# Mutations in an antibody Fv designed against acylphosphatase

The target was acylphosphatase from Candidatus Micrarchaeota.

Target sequence: MVFAIHIQVFGAVQGVFFRANTQAMASKLNLVGWVTNKKDGSVEILAEGSRSSLEKLLEWCYHGPENAHVKELEFAWVEPKNNSKEFSVIR

Starting Fv, numbered sequentially along each chain: VH: QVQLVQSGAEVKKPGSSVKVSCKASGGTFSNYYIGWVRQAPGQGLEWMGVINASSGVTDYPQRFQGRVTITADESTATAYMELRSLRSDDTAVYYCARLLFLPTGIVYFDYWGQGTLVTVSS VL: DIQMTQSPSSLSASVGDRVTITCRASDMVSNNVNWYQHKPGEAPKLLIYSASNLYTGVPSRFSGSGSGTDFTLTINNLQPEDFATYYCQQTYDDDFSFGGGTKVEIK

Predicted starting complex, target first:
């Protein structure tokens, strides 16, 4: 069964390659979706796949890559859109 | 003290590829982010992308996606930048540099290689 | 992509002058701006990081200021070794873009 999660990560999270590391993690977990930088300095993620893989991605996002400093994370389970074939970095 | 030593100058034909090496000494390579920057004659500095030497994770600006590949070999403390489908406007000096991250997430390039001139001509 | 617009593109100055170079980001970059000096035949050298912090070994006649979108590099009491090209760089976004450069030439 396909689930979807929306995650927004706040803190010192841009300029630390958060998006590239999210893509690497999501691909390893067989997730599809996207990650992007927001103008407010946050990182926004939409991911779709198995519930267990999405939970692993969420847990990773609380820390992010080694040089990130995550201050706050917001997430919600959302309806899958089923219109992605890969996990993409949106620039 | 870290030193970055790059491979020598190259002359290439349009359509070919070039692979520039960047060997680090004086420190542990596994904790390094190595970035690549080029400067064409009469032009400014241009960001080409980065590798985390320990994880292998790379990131490239959109204009180089599909043409550049950055790799690293921890056993030899060497990073590589390969640029494919060379054009004459790829003639430039190519630099590698170490990225240093502060605990605050601030990053700067503190050590630079000496540069590698790549000339692309018919 | 965040573009860094640097001005002027070149300037002529005399030893002892005060020189001001500006850099404007196309979007907010906080204080994530570095300044580099580049001379022909040499690798670039870091001068200023995080908008205003002087890198180790850099003479105190160099200073940086700004936050958000507008940044300034100032060279007081210009010296013969300061004739070079200067670049700003943003690191707020992962595409670490540079300004177009400012060539400082002897008058």
């Amino acid at each position: 069964m396909v689930f979807a999660i929306h995650i927004q990560v706040f803190g010192a999270v841009q300029g630390v390659f958060f998006r590239a590391n999210t893509q690497a993690m999501a691909s390893k977990l067989n997730l599809v979706g996207w990650v992007t930088n927001k103008k407010d300095g946050s990182v926004e993620i939409l991911a779709e796949g198995s519930r267990s893989s999405l939970e692993k991605l969420l847990e990773w996002c609380y820390h992010g890559p080694e040089n990130a400093h995550v201050k706050e994370l917001e997430f919600a389970w959302v309806e899958p859109k089923n219109n992605s074939k890969e996990f993409s970095v949106i620039r | 003290q870290v030193q970055l030593v790059q491979s020598g100058a190259e002359v290439k034909k349009p359509g070919s590829s070039v692979k520039v090496s960047c060997k680090a000494s004086g420190g542990t390579f596994s904790n390094y982010y190595i970035g690549w920057v080029r400067q064409a004659p009469g032009q400014g500095l241009e960001w080409m992308g980065v590798i985390n030497a320990s994880s292998g994770v790379t990131d490239y600006p959109q204009r180089f996606q599909g043409r550049v590949t950055i790799t690293a070999d921890e056993s030899t403390a060497t990073a590589y930048m390969e640029l494919r489908s060379l054009r004459s406007d790829d003639t430039a000096v190519y630099y590698c540099a170490r990225l240093l991250f502060l605990p605050t997430g601030i990053v700067y390039f503190d050590y630079w290689g000496q540069g590698t001139l790549v000339t692309v001509s018919s | 992509d965040i573009q860094m617009t640097q001005s002027p593109s070149s300037l002529s100055a005399s030893v002892g002058d005060r020189v001001t170079i500006t850099c404007r980001a196309s979007d907010m970059v906080s204080n994530n701006v570095n300044w580099y000096q580049h001379k022909p035949g040499e690798a670039p050298k870091l001068l200023i990081y995080s908008a205003s912090n002087l890198y180790t070994g850099v003479p105190s006649r160099f200073s940086g200021s700004g936050s958000g979108t507008d940044f300034t590099l100032t060279i007081n009491n210009l010296q013969p070794e300061d004739f070079a090209t200067y670049y700003c760089q943003q690191t707020y976004d992962d595409d670490f873009s540079f300004g177009g450069g400012t060539k400082v030439e002897i008058k």

All structures and changes in binding described here were predicted by computation, and none was measured.

## Trial 1: VH Y108->I / VH F109->L / VL D93->K

VH Y108 and F109, in CDR-H3, had no consistent contact with the target. VL D93, in CDR-L3, formed a salt bridge with target R19 and a hydrogen bond to target N37. Once the three mutations were in the sequence, predicted affinity was far lower, and the starting design remained the parent sequence.

The variant could not be placed reliably on the target. A lysine facing target R19 may have turned attraction into repulsion, but the VH mutations could also have disturbed CDR-H3.

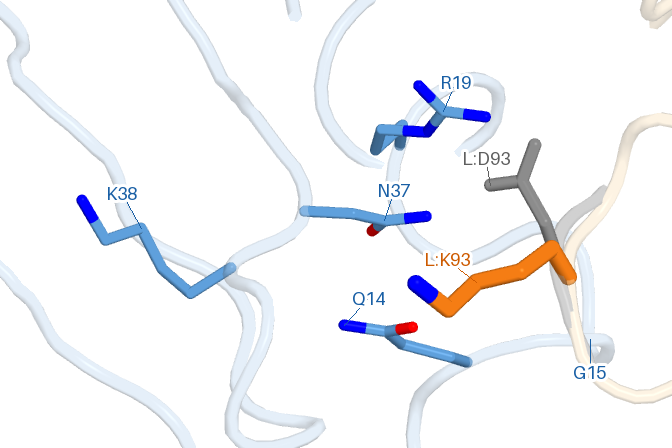
VL D93->K near target R19 and N37, with the old side chain in gray, the new one in orange and target residues in blue. Throughout, dashed lines are the polar contacts of just the one model drawn; a bond that most other predictions lack is treated as absent in the text.

## Trial 2: VH D59->W

VH D59, in CDR-H2, lay against target F17 and A20 and formed a salt bridge with target R91. The mutation was predicted to be affinity-enhancing, and the variant became the parent sequence.

The tryptophan covered target F17, R19, A20, V89 and R91, while VH V57 lost contact with target N21. A broad indole can lie against both hydrophobic residues and the aliphatic stems of arginines, which probably outweighed the lost salt bridge.

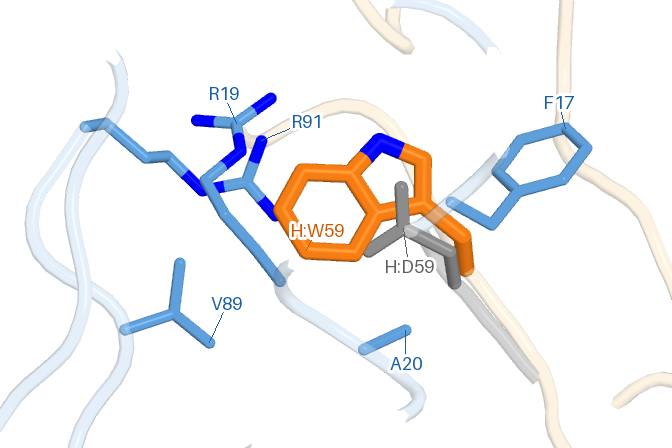
VH D59->W with target F17, R19, A20, V89 and R91.

## Trial 3: VH W59->P

Proline replaced the tryptophan that spanned target F17, R19, A20, V89 and R91. The variant's predicted affinity sank far below that of the parent sequence, so VH W59 stayed.

No dependable bound structure emerged. Proline offers much less surface than tryptophan and restricts the backbone, so it may have both removed packing and distorted CDR-H2.

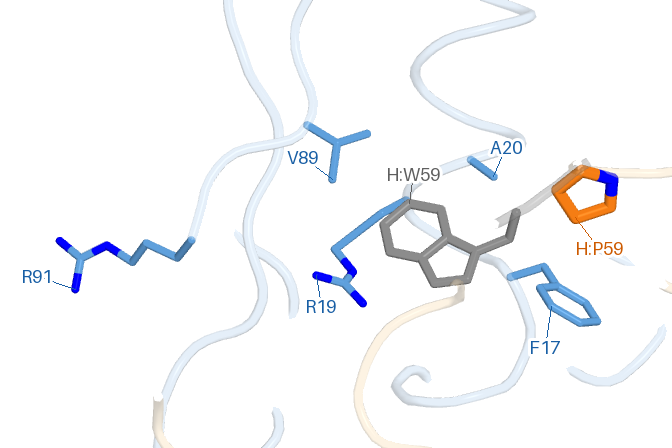
VH W59->P with target F17, R19, A20, V89 and R91.

## Trial 4: VL N31->A / VL Y92->Q / VL F96->Y

VL N31, in CDR-L1, made no lasting target contact. In CDR-L3, VL Y92 shared a backbone hydrogen bond with target G15, and VL F96 rested on target F17. The variant's modelled grip on the target was tighter than before, and all three mutations were carried forward.

VL Q92 kept the backbone bond and added a hydrogen bond to target Q14. VL Y96 still met target F17, and now also lay against target G15 and hydrogen-bonded to its backbone. VL A31 stayed out of contact. The added polar contacts with this target loop plausibly explained the gain, although no mutation was tested alone.

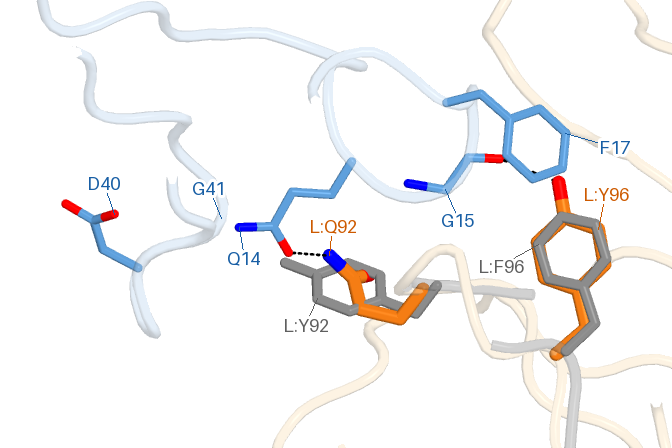
VL Y92->Q / VL F96->Y near target Q14, G15 and F17.

## Trial 5: VH V57->Q / VH W59->Q / VL Y96->N

VH V57, in CDR-H2, touched target A20, and VH W59 covered target F17, R19, A20, V89 and R91. VL Y96 engaged target G15 and F17. With these mutations in the sequence, computed affinity was much lower, and the parent sequence was kept.

The prediction did not settle on a binding mode. Exchanging three packing side chains for polar amides probably stripped away much of the cover around target F17 and A20, though the share of each was unknown.

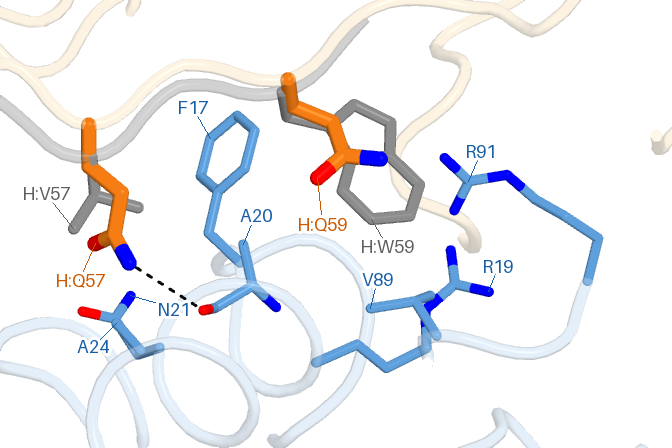
VH V57->Q / VH W59->Q near target F17, R19, A20, N21, V89 and R91.

## Trial 6: VL N32->Q

VL N32, in CDR-L1, had no regular contact with the target, and glutamine lengthened its side chain by a methylene. The mutation was classed as affinity-reducing in the prediction and was dropped.

VL Q32 did not engage the target either, so the contacts did not explain the loss.

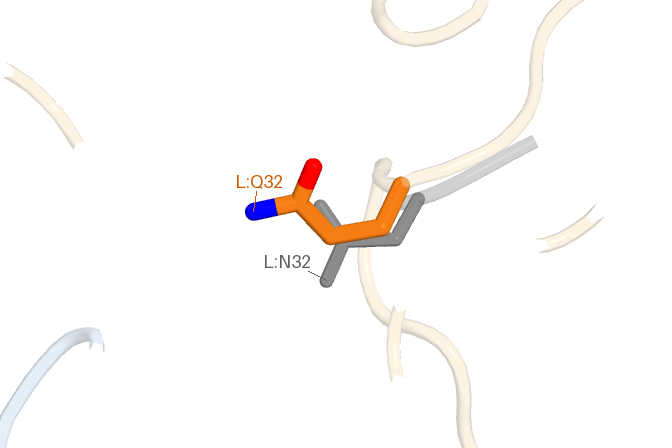
VL N32->Q, with no target residue close enough to be drawn.

## Trial 7: VL T91->I

VL T91, in CDR-L3, only grazed target Q14 and G15. The variant's expected affinity fell far below that of the parent sequence, which was retained.

VL I91 just brushed target G15. Elsewhere, VH W59 lost its packing against target R19 and V89, and VL D95 lost its salt bridge with target R91. The larger, nonpolar side chain may have shifted CDR-L3 or the seating of the Fv, disturbing contacts made by both chains.

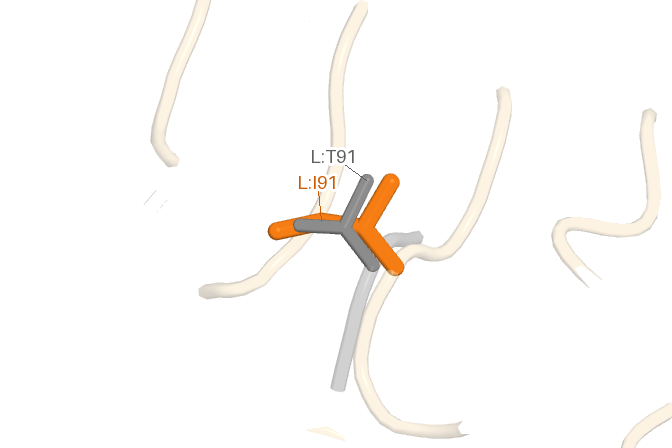
VL T91->I, with no target residue near enough to appear.

## Trial 8: VH Y33->N / VH F101->M / VL Y96->E

VH Y33, in CDR-H1, lay against target F17 and hydrogen-bonded to target N67. VH F101, in CDR-H3, touched target V16, F17 and N67, and VL Y96 held target G15 and F17. The variant's predicted grip was looser than before, and the parent sequence stood.

VH M101 kept the phenylalanine's partners and added a hydrogen bond from its backbone to target N67. VL D93 and D94 also gained contacts, with target R19 and G15 respectively. However, VH N33 lost touch with the target, and VL E96 scarcely reached target F17. Removing the tyrosines was the likelier cause, but the trial did not separate the mutations.

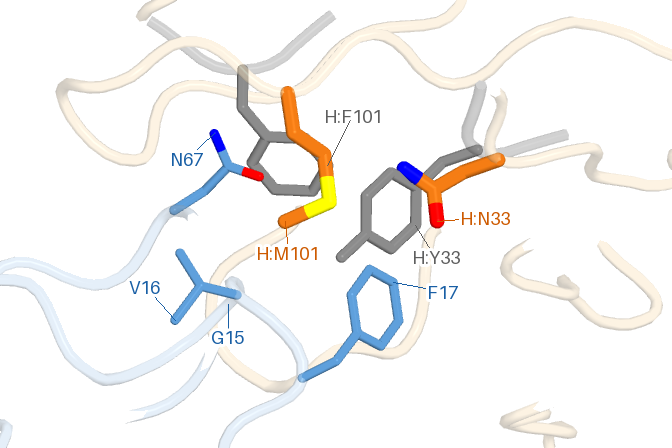
VH Y33->N / VH F101->M with target G15, V16, F17 and N67.

## Trial 9: VH W59->D

This mutation restored the starting aspartate in place of the tryptophan lying across target F17, R19, A20, V89 and R91. Once it was in the sequence, predicted affinity was lower, and VH W59 was kept.

VH D59 touched target F17 and A20 and recovered its salt bridge with target R91, while VL D95 lost its own bridge to that arginine. Together with trial 2, this suggested that broad packing was worth more here than a negative charge.

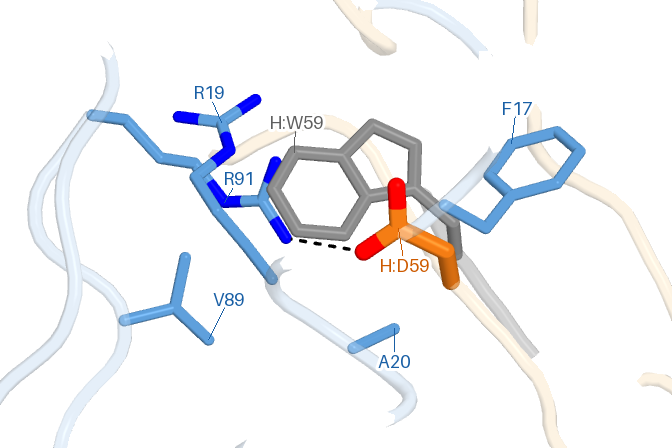
VH W59->D with target F17, R19, A20, V89 and R91.

## Trial 10: VL D94->S

VL D94, in CDR-L3, hydrogen-bonded to the backbone of target G15, V16 and F17, leaned on F17 and formed a salt bridge with target R19. The prediction marked the mutation as strongly affinity-reducing, and it was not adopted.

No trustworthy complex was obtained. A carboxylate can accept hydrogen bonds from successive backbone amides while pairing with an arginine. The shorter, neutral serine probably could not reproduce that anchor.

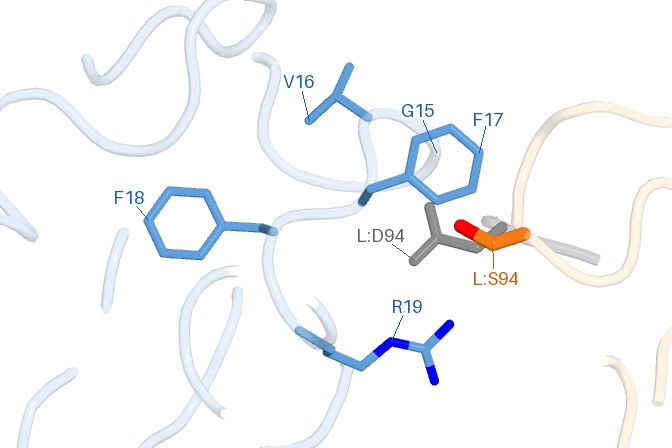
VL D94->S with target G15, V16, F17, F18 and R19.

## Trial 11: VH F101->T

VH F101 rested against target V16, F17 and N67. The variant's computed affinity stayed about level with that of the parent sequence, which was left unchanged.

VH T101 touched only target N67. VH Y33 switched its hydrogen bond from target N67 to N21, and VH V57 regained contact with target N21. These adjustments may have offset the lost packing, or the ring may have contributed little to begin with.

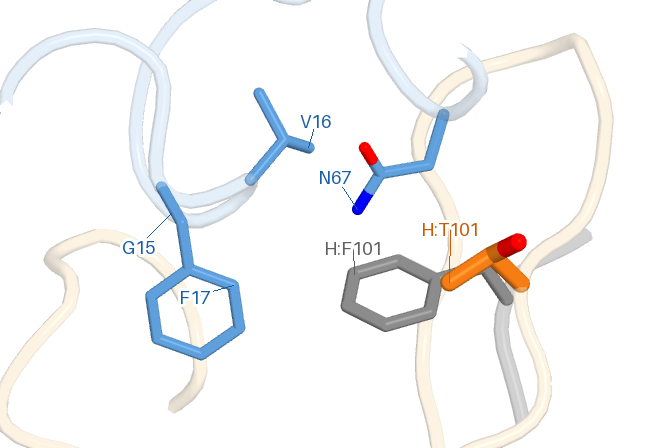
VH F101->T with target G15, V16, F17 and N67.

## Trial 12: VH L99->Q

VH L99, in CDR-H3, sat against target F17. The variant's modelled grip was far looser than before, and the leucine stayed.

VH Q99 hardly reached target F17. Packing was also lost between VH Y33 and target F17, VH V57 and target A20, and VH W59 and target R19. New contacts from VH Y33 to target E66 and from VH W47 to target F17 apparently did not compensate. A polar amide probably suited the hydrophobic pocket around target F17 poorly.

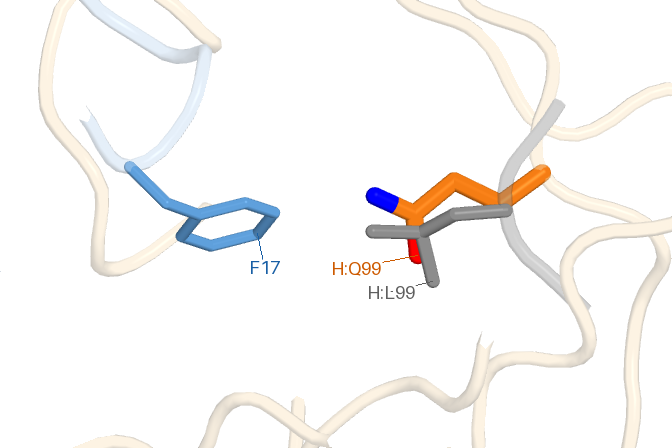
VH L99->Q with target F17.

## Trial 13: VL D93->A

VL D93 had paired with target R19 in the starting design, but in the parent sequence it only skimmed target G15 and N37. With alanine in its place, expected affinity was far lower, and the mutation was discarded.

VL A93 made the same faint contacts. Target R91 lost its salt bridge with VL D95 and gained a hydrogen bond with VH Q65. These changes did not readily explain so large a loss. The aspartate may have mattered through attraction to target R19 or by shaping CDR-L3.

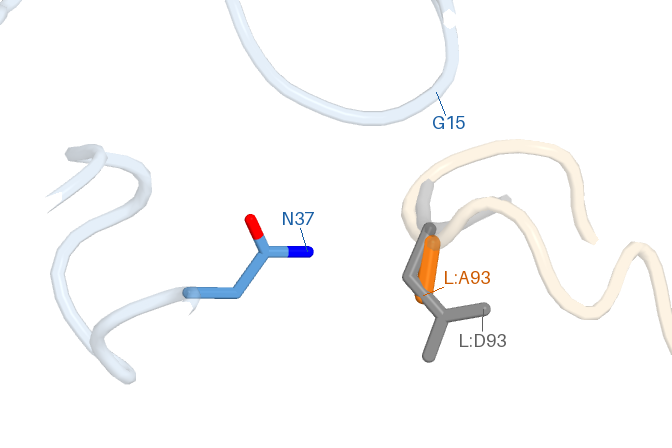
VL D93->A with target G15 and N37.

## Trial 14: VH Y33->L / VL T91->L / VL Y96->E

VH Y33 contacted target F17 and N67, and VL T91 lay at the edge of target Q14 and G15. VL Y96 touched target G15 and F17 and bonded to the G15 backbone. The variant's predicted affinity dropped far below that of the parent sequence, and none of the mutations was kept.

Its position on the target remained uncertain. As in trial 8, both tyrosines were removed, and as in trial 7, VL position 91 became larger and nonpolar. These effects may have combined.

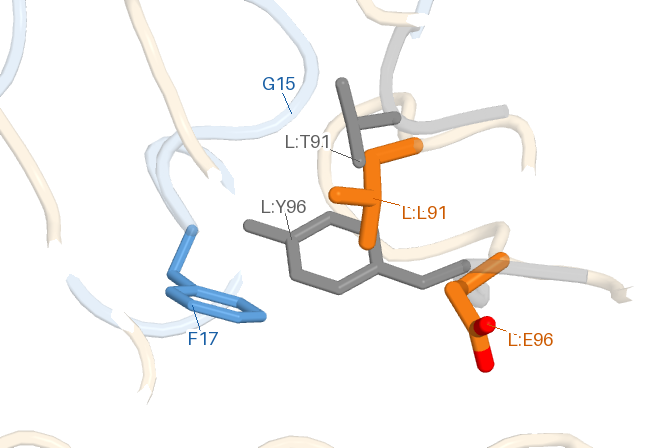
VL T91->L / VL Y96->E with target G15 and F17, the variant overlaid on the earlier design's pose.

## Trial 15: VH A53->L

VH A53, in CDR-H2, had no persistent contact with the target. The variant's computed grip was tighter than before, and it became the parent sequence.

VH L53 made no lasting target contact either. However, VH N31 now met target E66, and VH Y33 gained a hydrogen bond to target N21 and packing against target N67. The leucine may have acted indirectly by settling the neighbouring CDR-H1 against the target.

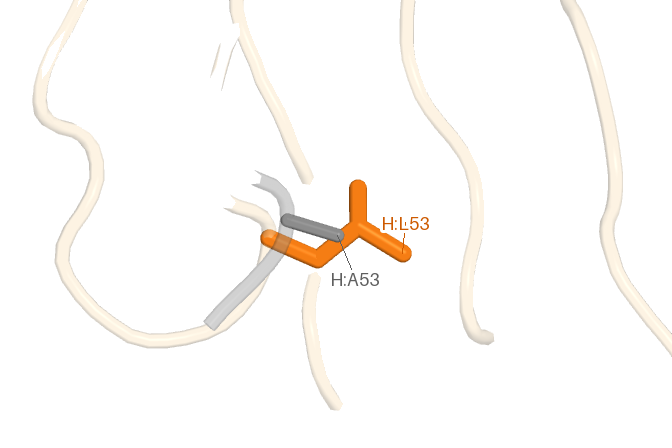
VH A53->L, with no target residue close enough to be shown.

## The final design

The best design carried VH A53->L / VH D59->W / VL N31->A / VL Y92->Q / VL F96->Y and was predicted to bind far better than the starting Fv, with a confidently modelled interface.

Final sequence: VH: QVQLVQSGAEVKKPGSSVKVSCKASGGTFSNYYIGWVRQAPGQGLEWMGVINLSSGVTWYPQRFQGRVTITADESTATAYMELRSLRSDDTAVYYCARLLFLPTGIVYFDYWGQGTLVTVSS VL: DIQMTQSPSSLSASVGDRVTITCRASDMVSANVNWYQHKPGEAPKLLIYSASNLYTGVPSRFSGSGSGTDFTLTINNLQPEDFATYYCQQTQDDDYSFGGGTKVEIK

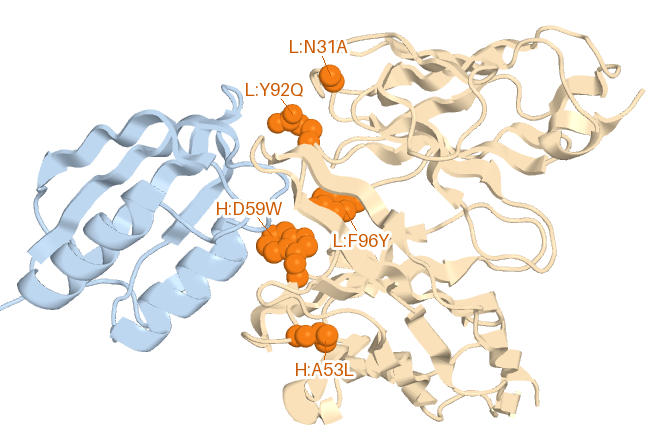
The whole final complex, with the target in pale blue, the binder in pale orange and side chains that differ from the start as orange spheres.

## What this target wants from a binder

The predictions favored a hydrophobic and aromatic enclosure for target F17, built from VH Y33, W47, V50, W59, L99 and F101 together with VL Y96. VH position 59 did best with a large aromatic side chain that also reached target R19, V89 and R91, and VH position 99 preferred leucine to a polar amide. VH position 101 was more tolerant and accepted threonine.

They also favored an acidic CDR-L3. VL D94 anchored the target backbone from G15 to F17 and joined VL D93 in pairing with target R19, while VL D95 paired with target R91. Hydrogen-bonding side chains at VL 92 and 96, directed at target Q14 and G15, were favored as part of a combined change. Leucine at VH 53 helped without direct contact.

The predictions argued against removing the carboxylate at VL 93 or 94, replacing VH W59 with a smaller residue, or making VH 99 polar. Larger side chains at VL 91 and 32 were also disfavored, even though those positions made little or no contact with the target.